User: The target is a NodB homology domain-containing protein from Bacteroidota, with this sequence: MNKILLTFDVEEFDAAIEYGNNISLEEQLEVSTKGLLALQKMLDRLQVTSTIFTTGVYAMHNQSLIKELSLKHEIASHGMYHGSMDPKVDLAGSRKVLEEITGQTITGFRMARMMPIEEEDILKAGYVYNSSLNPTYIPGRYNHLDKPMTPFFENGVLNIPASVSPTLRIPLFWLAFKNFPLPLFKMLSLNALQENGFLNIYFHPWEFTDLSAYKMPGYVKKFSKGLLLERLETYLSWLKDKGEFITMNEYAKIFQ

The starting design is a 63-residue minibinder: MTKKEKLVLYILKHFSYFFKFLDYFKKHMDDGGAASKKDEEMFEKFERMTKKLDRMMEDVRNS

Predicted starting complex, target first:
């Protein structure tokens, strides 16, 4: 059966800083928490499981919520901080923080902004899988057209890429979801699911809040007044009979 | 051209424009600029293309 890996990157809302806003850490955490709470309610209504990649700093400030989510969803590491990474400290440190909060083994990692990180460091920190690759070309960010679209081992680490359309490698990620007509996103994502046997899509809880007060491009803020979460609920309701929703940790076991 | 053929070509045009404006915004963000009038015009054009694409997809479904 085709596998659906619904994932969320839970982080301090520092994306606003990239666009020239001045917001405190407290406000960054509040924005993400508002979005995460709304998301939790929607996922409960749909009875779907997901994988939540959270920064250690977010989790430390929201321990009860992360613990509660861990009962129905996989908790995985998004590093210690969204804005910085010391691989010798933060990979192991974030894993330990999340294990203490959840009481569960933390096996997965996703690098902030899908940036490169040495797989040796991921392995040394005790992670089983890495989901830090978007196998497409994003102008000014990265060019990964030479990387596989399906899971692969490299340097001893299982890499589970974010999904792209099979022929043109159109990224099926948070920006495409909000900026394409929904029927087009449905068509592309179903094709990826059927051709590759899996669909790995990702979003950020801060997207599910009112972003109108922040200086950000219109394509980043589209649907910001709660409409994005309604759109996502509609999409996921349709997607439920196209494959099996499983956590990324459960999916990784297929490759053992 | 048939309605389906026109739709496929417009989907490709929409993808091409999506990648162009991602590249354009990345360049302007690196220069430290706030959203400009040109950025706003590109949003508006992309939004018009997106609405047109949605109508074309509906028209094909209703054929």
């Amino acid at each position: 059966m085709n596998k659906i890996l619904l994932t969320f990157d839970v982080e301090e809302f520092d994306a606003a800083i990239e666009y020239g806003n001045n917001i405190s850490l407290e406000e960054q955490l509040e924005v993400s928490t508002k979005g995460l709470l709304a998301l939790q309610k929607m996922l409960d209504r749909l009875q779907v499981t997901s994988t939540i990649f959270t920064t250690g700093v977010y989790a430390m400030h929201n321990q009860s919520l992360i613990k509660e989510l861990s009962l129905k969803h996989e908790i995985a590491s998004h590093g210690m901080y969204h804005g910085s990474m010391d691989p010798k400290v933060d990979l192991a440190g974030s894993r330990k923080v999340l294990e203490e909060i959840t009481g569960q083994t933390i096996t997965g990692f996703r690098m902030a902004r899908m940036m490169p990180i040495e797989e040796e460091d991921i392995l040394k920190a005790g992670y089983v899988y890495n989901s830090s690759l978007n196998p497409t070309y994003i102008p000014g960010r990265y060019n990964h057209l030479d990387k596989p679209m399906t899971p692969f081992f490299e340097n001893g680490v299982l890499n589970i890429p974010a999904s792209v359309s099979p022929t043109l490698r159109i990224p099926l990620f948070w920006l495409a979801f909000k900026n394409f007509p929904l029927p087009l996103f449905k068509m592309l994502s179903l094709n990826a699911l059927q051709e590759n046997g899996f669909l790995n899509i990702y979003f950020h809880p801060w997207e599910f809040t009112d972003l109108s007060a922040y200086k950000m491009p219109g394509y980043v803020k589209k649907f910001s007044k709660g409409l994005l979460l309604e759109r996502l609920e509609t999409y996921l309701s349709w997607l439920k009979d196209k494959g099996e929703f499983i956590t990324m940790n459960e999916y990784a076991k297929i490759f053992q | 051209m048939t309605k389906k053929e026109k739709l496929v070509l417009y989907i490709l045009k929409h993808f091409s424009y999506f990648f162009k404006f991602l590249d354009y915004f990345k360049k302007h963000m690196d220069d430290g600029g706030a959203a400009s009038k040109k950025d706003e015009e590109m949003f508006e054009k992309f939004e018009r293309m997106t609405k047109k694409l949605d109508r074309m997809m509906e028209d094909v479904r209703n054929s």

How does it sit on the target?

Reply: Every structure and binding outcome here is computed, not measured. The binder's first helix lays Phe15, Phe18 and Phe19 across a hydrophobic patch that includes the target's Ile170, Leu175 and Phe180, while its Phe21, Leu22 and Phe25 gather around target Tyr219. The second helix runs past the target's Gly218, Asn179 and Pro181, and its Glu47 forms a salt bridge with target Lys222.

User: What happens with Phe19Trp and Phe46Leu together in the binder?

Reply: Phe19 rests on the target's Ile170 and Pro171, and Phe46 on its Asn179. Predicted affinity decreases, so the starting design remains the current lead. The mutant has no reliable pose to explain the loss, and neither mutation can be singled out.

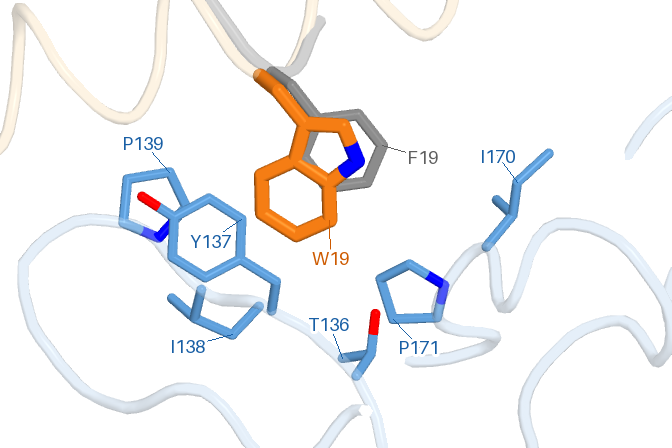
Phe19Trp near target Ile170 and Pro171, with the old side chain gray, the new one orange and target residues blue. In every panel, a dashed line is a polar contact in that particular model; only those that persist from model to model count as bonds in the text.

User: And Leu53Tyr with Asp54Glu?

Reply: Both original residues meet target Pro181 from the second helix. The pair is disfavored by the calculation and dropped. Its placement is uncertain, so crowding by the larger tyrosine is only a guess.

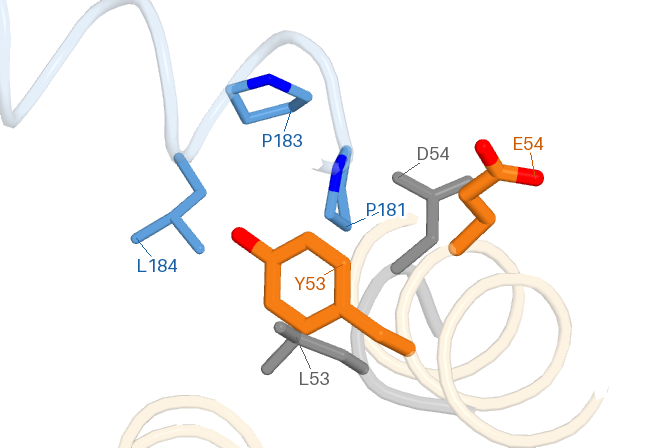
Leu53Tyr and Asp54Glu beside target Pro181, Pro183 and Leu184.

User: What about Phe21Ile?

Reply: Phe21, in the first helix, leans on target Tyr219. Predicted affinity increases greatly, and this mutant becomes the current lead. Isoleucine touches the same tyrosine, so the contacts alone don't explain the gain; a smaller hydrophobic group may fit more comfortably against the ring.

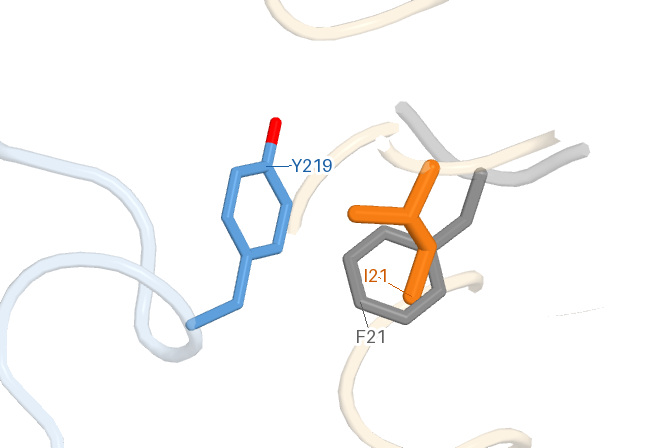
Phe21Ile beside target Tyr219.

User: How does Asp39Leu fare?

Reply: In the current lead, Asp39 of the second helix touches target Pro217 and hydrogen-bonds to target Tyr219. The predicted loss is large, and aspartate stays. No dependable pose emerges, but leucine's side chain cannot make that bond, which may leave the tyrosine without a polar partner in this design.

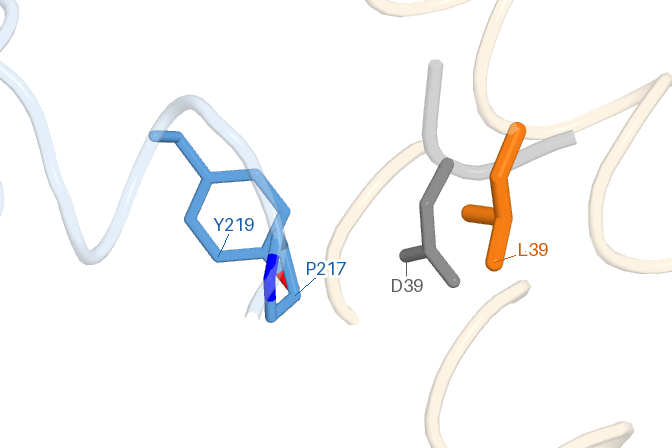
Asp39Leu near target Pro217 and Tyr219.

User: What does Met29Pro do?

Reply: Met29 lies in the loop between the helices, against the target's Glu18 and Tyr19. The mutant is predicted to bind far more weakly and is set aside. It cannot be placed with confidence; proline plausibly removes methionine's reach while restricting the loop's backbone.

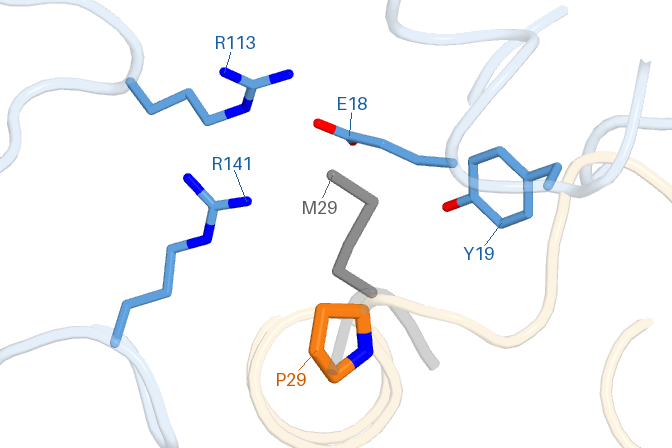
Met29Pro laid onto the earlier design's pose, near target Glu18 and Tyr19.

User: And Ala34Val?

Reply: Ala34, early in the second helix, just grazes target Tyr19. Valine is inferior by the score and is not kept. It only brushes the target's Tyr19 and Lys215, perhaps too little to offset its poorer fit to a helical backbone.

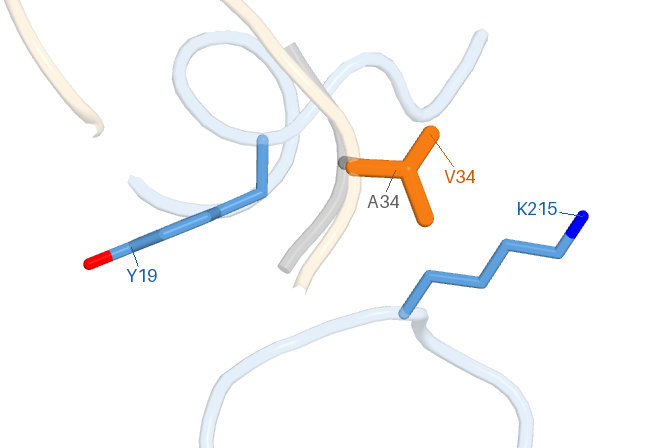
Ala34Val near target Tyr19 and Lys215.

User: What comes of Leu22Ser?

Reply: In the current lead, this first-helix leucine sits against target Ile138. Predicted affinity decreases, so leucine remains. Serine hydrogen-bonds to target Tyr219, but the pose shifts. Although new contacts form elsewhere, binder Phe15 leaves target Ile170 and binder Phe19 leaves target Pro171. The lost hydrophobic packing probably outweighs the new bond.

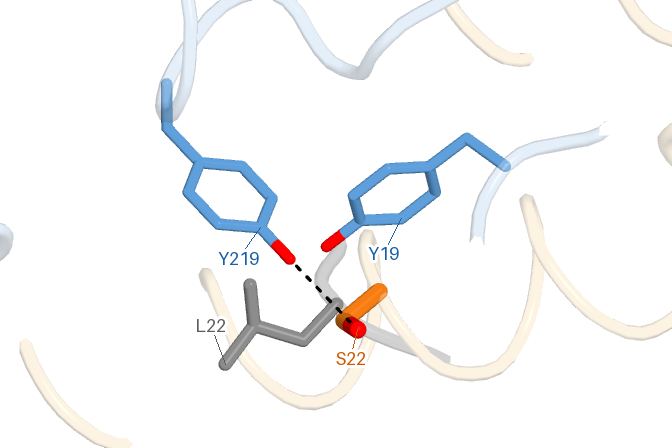
Leu22Ser near target Tyr19 and Tyr219, with the old binder laid onto the new pose.

User: How about Asp54Glu alone?

Reply: Asp54 lies against target Pro181. The calculation favors glutamate, which joins Ile21 in the current lead. It meets the same proline, possibly covering it better with its extra methylene. That casts suspicion on Leu53Tyr in the earlier pair, though the background also differed.

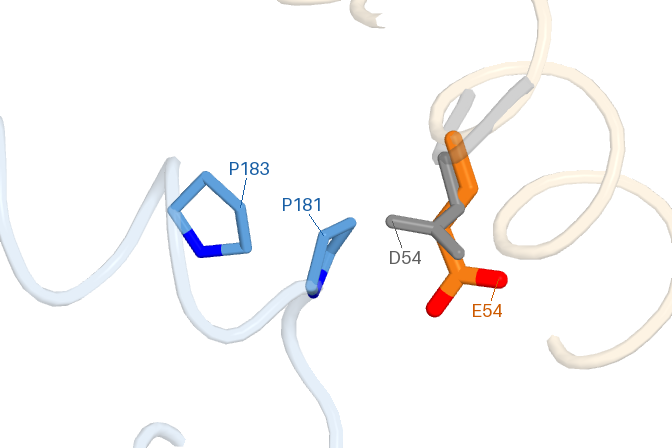
Asp54Glu beside target Pro181 and Pro183.

User: What happens with Phe25Asp?

Reply: Phe25 now reaches from the first helix to the target's Trp174, Leu175, Tyr219 and Val220. The mutant is predicted to bind more tightly and becomes the current lead. Aspartate keeps contact with Tyr219 and adds a hydrogen bond to it, while binder Phe18 and Phe19 exchange some of their partners. A polar partner for the tyrosine seems worth more here than the ring's broad packing.

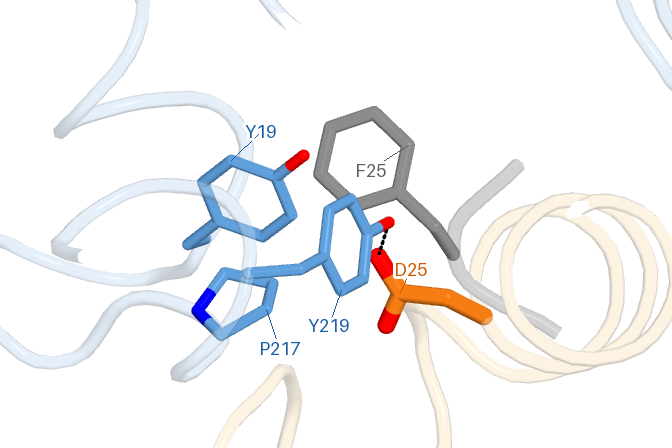
Phe25Asp near target Tyr19, Pro217 and Tyr219, with the old binder laid onto the new pose.

User: And Ser36Glu?

Reply: Ser36, in the second helix, has no lasting contact with the target. Predicted affinity is essentially unchanged, and serine stays. Glutamate forms a salt bridge with target Lys215, but the cost of drawing both charges out of water may cancel the benefit.

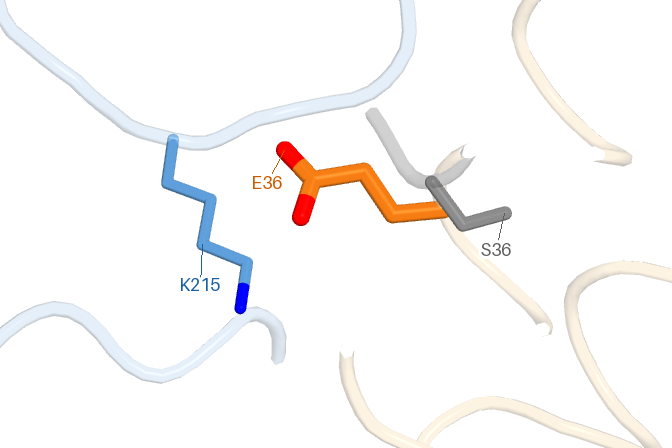
Ser36Glu beside target Lys215.

User: What does Asp25Glu do?

Reply: Asp25 touches and hydrogen-bonds to target Tyr219. Lengthening it brings a predicted loss, so aspartate is retained. Glutamate bonds to target Tyr19 instead, and binder Phe18 also loses Tyr219. Since the charge is the same, reach is the likely difference.

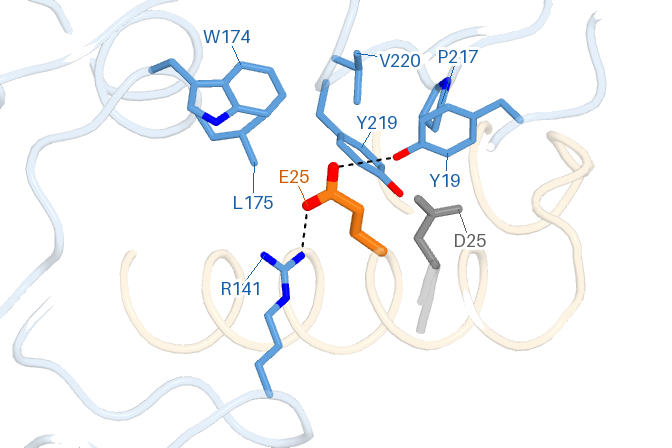
Asp25Glu among target residues including Tyr19 and Tyr219.

User: How does Ile21Leu compare?

Reply: Ile21 rests on target Tyr219. The two designs are about level by the score, and isoleucine stays. Leucine keeps that contact, suggesting that a medium aliphatic side chain suits this spot however it branches.

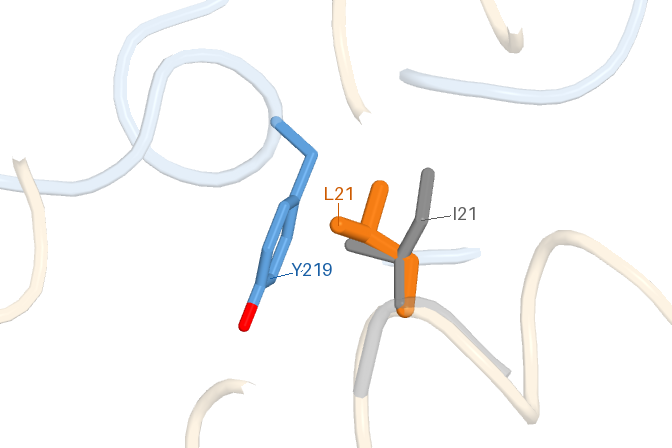
Ile21Leu beside target Tyr219.

User: What about Leu12Val with Met57Leu?

Reply: Leu12, in the first helix, skims target Leu168; Met57, in the second, covers the target's Pro181, Pro183 and Leu184. The calculation shows no clear preference, and neither mutation is kept. Val12 still skims Leu168, while Leu57 gives up Pro183. Binder Phe15 and Phe19 also rearrange their contacts, so gains and losses may balance.

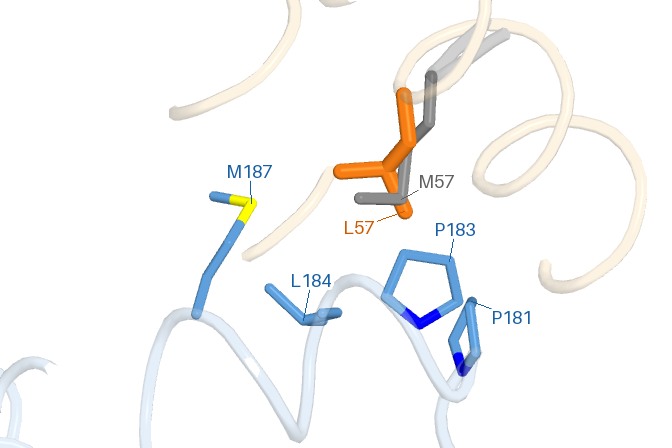
Met57Leu near target Pro181, Pro183 and Leu184.

User: And Asp23Glu?

Reply: Asp23, in the first helix, meets target Pro139. Predicted affinity holds steady, leaving the current lead as it is. Glutamate meets the same proline, which apparently accommodates either length, although binder Phe18 slips off target Tyr219.

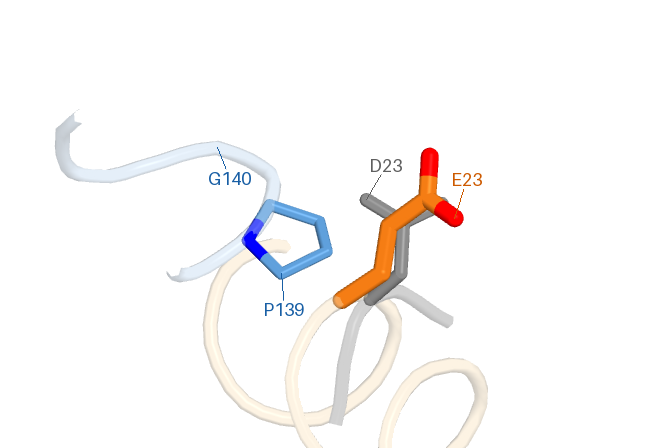
Asp23Glu beside target Pro139 and Gly140.

User: What is the effect of Phe43Thr?

Reply: Phe43, in the second helix, lies over the target's Gly218 and Tyr219. Threonine is disfavored by the calculation and discarded. It hardly reaches Tyr219, and the salt bridge from binder Glu47 to target Lys222 disappears amid other shifts. The large ring probably helps seat this stretch of helix.

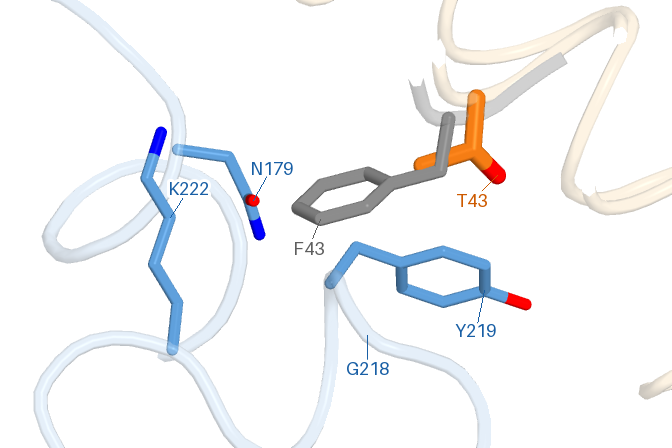
Phe43Thr near target Gly218, Tyr219 and Lys222.

User: How do Phe15Ile and Asp39Leu fare together?

Reply: Phe15 contacts the target's Ile170, Phe180, Leu184 and Leu188, while Asp39 by now has no stable target partner. The double mutant is superior by the score and becomes the current lead. Ile15 keeps Ile170 and Phe180, and Leu39 settles on target Pro217. Binder Glu40 gains a hydrogen bond to the backbone of target Gly218, and binder Asp25 gains contact with target Tyr19.

Neither mutation can take the credit alone. Asp39Leu may be tolerated now, despite its large predicted loss earlier, because Asp25 has taken over the bond to target Tyr219.

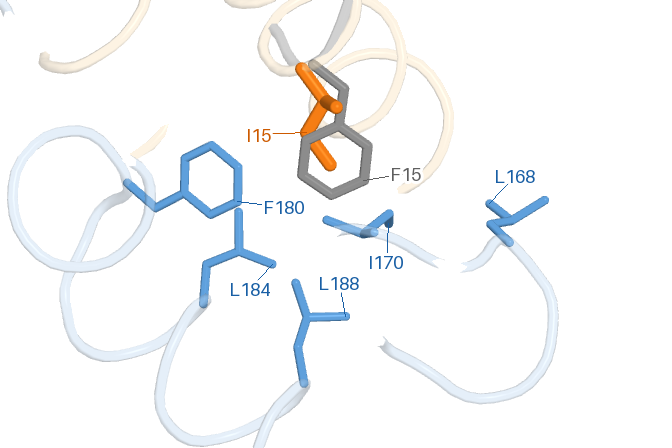
Phe15Ile near target Ile170, Phe180, Leu184 and Leu188.

User: What about Phe46His?

Reply: Phe46 presses on target Asn179. Predicted binding is about the same, so phenylalanine stays. Histidine makes only glancing contact there, but new contacts elsewhere, such as binder Phe18 with target Phe173, may compensate.

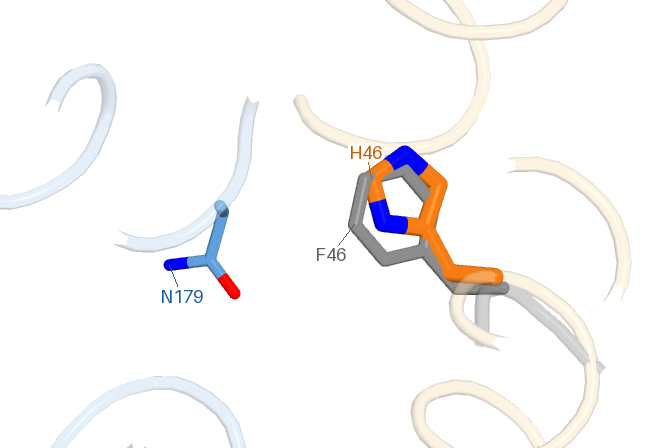
Phe46His beside target Asn179.

User: Which design comes out best overall?

Reply: The one carrying Phe15Ile, Phe21Ile, Phe25Asp, Asp39Leu and Asp54Glu. It is predicted to bind far more tightly than the start, and its interface is modelled with confidence.

Its sequence is: MTKKEKLVLYILKHISYFFKILDYDKKHMDDGGAASKKLEEMFEKFERMTKKLERMMEDVRNS

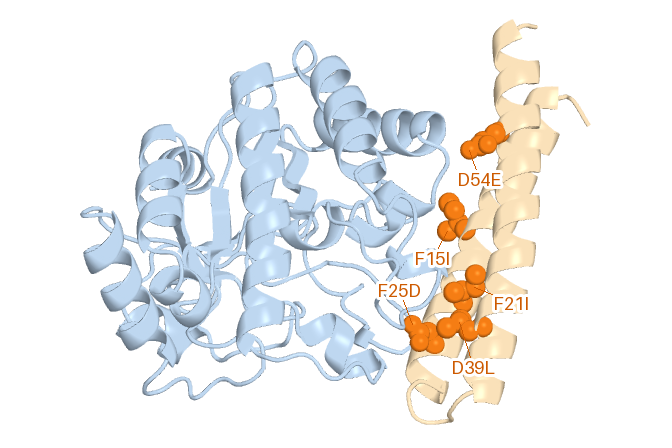
The final complex, with the target pale blue, the binder pale orange and side chains that differ from the start as orange spheres.

User: What does this target want from a binder?

Reply: The predictions favor a mixed setting for target Tyr219: isoleucine or leucine at binder position 21, leucine at 22, a large ring at 43 and a short hydrogen-bonding aspartate at 25, which in the best design also bonds to target Tyr19. Hydrophobic binder residues at 15, 18 and 19 cover the patch around the target's Ile170, Pro171 and Phe180. Glutamate is preferred to aspartate at 54, against target Pro181, and Leu39 is accepted in a design where Tyr219 has another polar partner.

The calculations disfavor proline at loop position 29, valine at 34, small polar residues at 22 or 43, and the longer glutamate at 25. An added salt bridge from position 36 brings no predicted gain, so a new polar contact is best judged by where it lands and what packing it costs.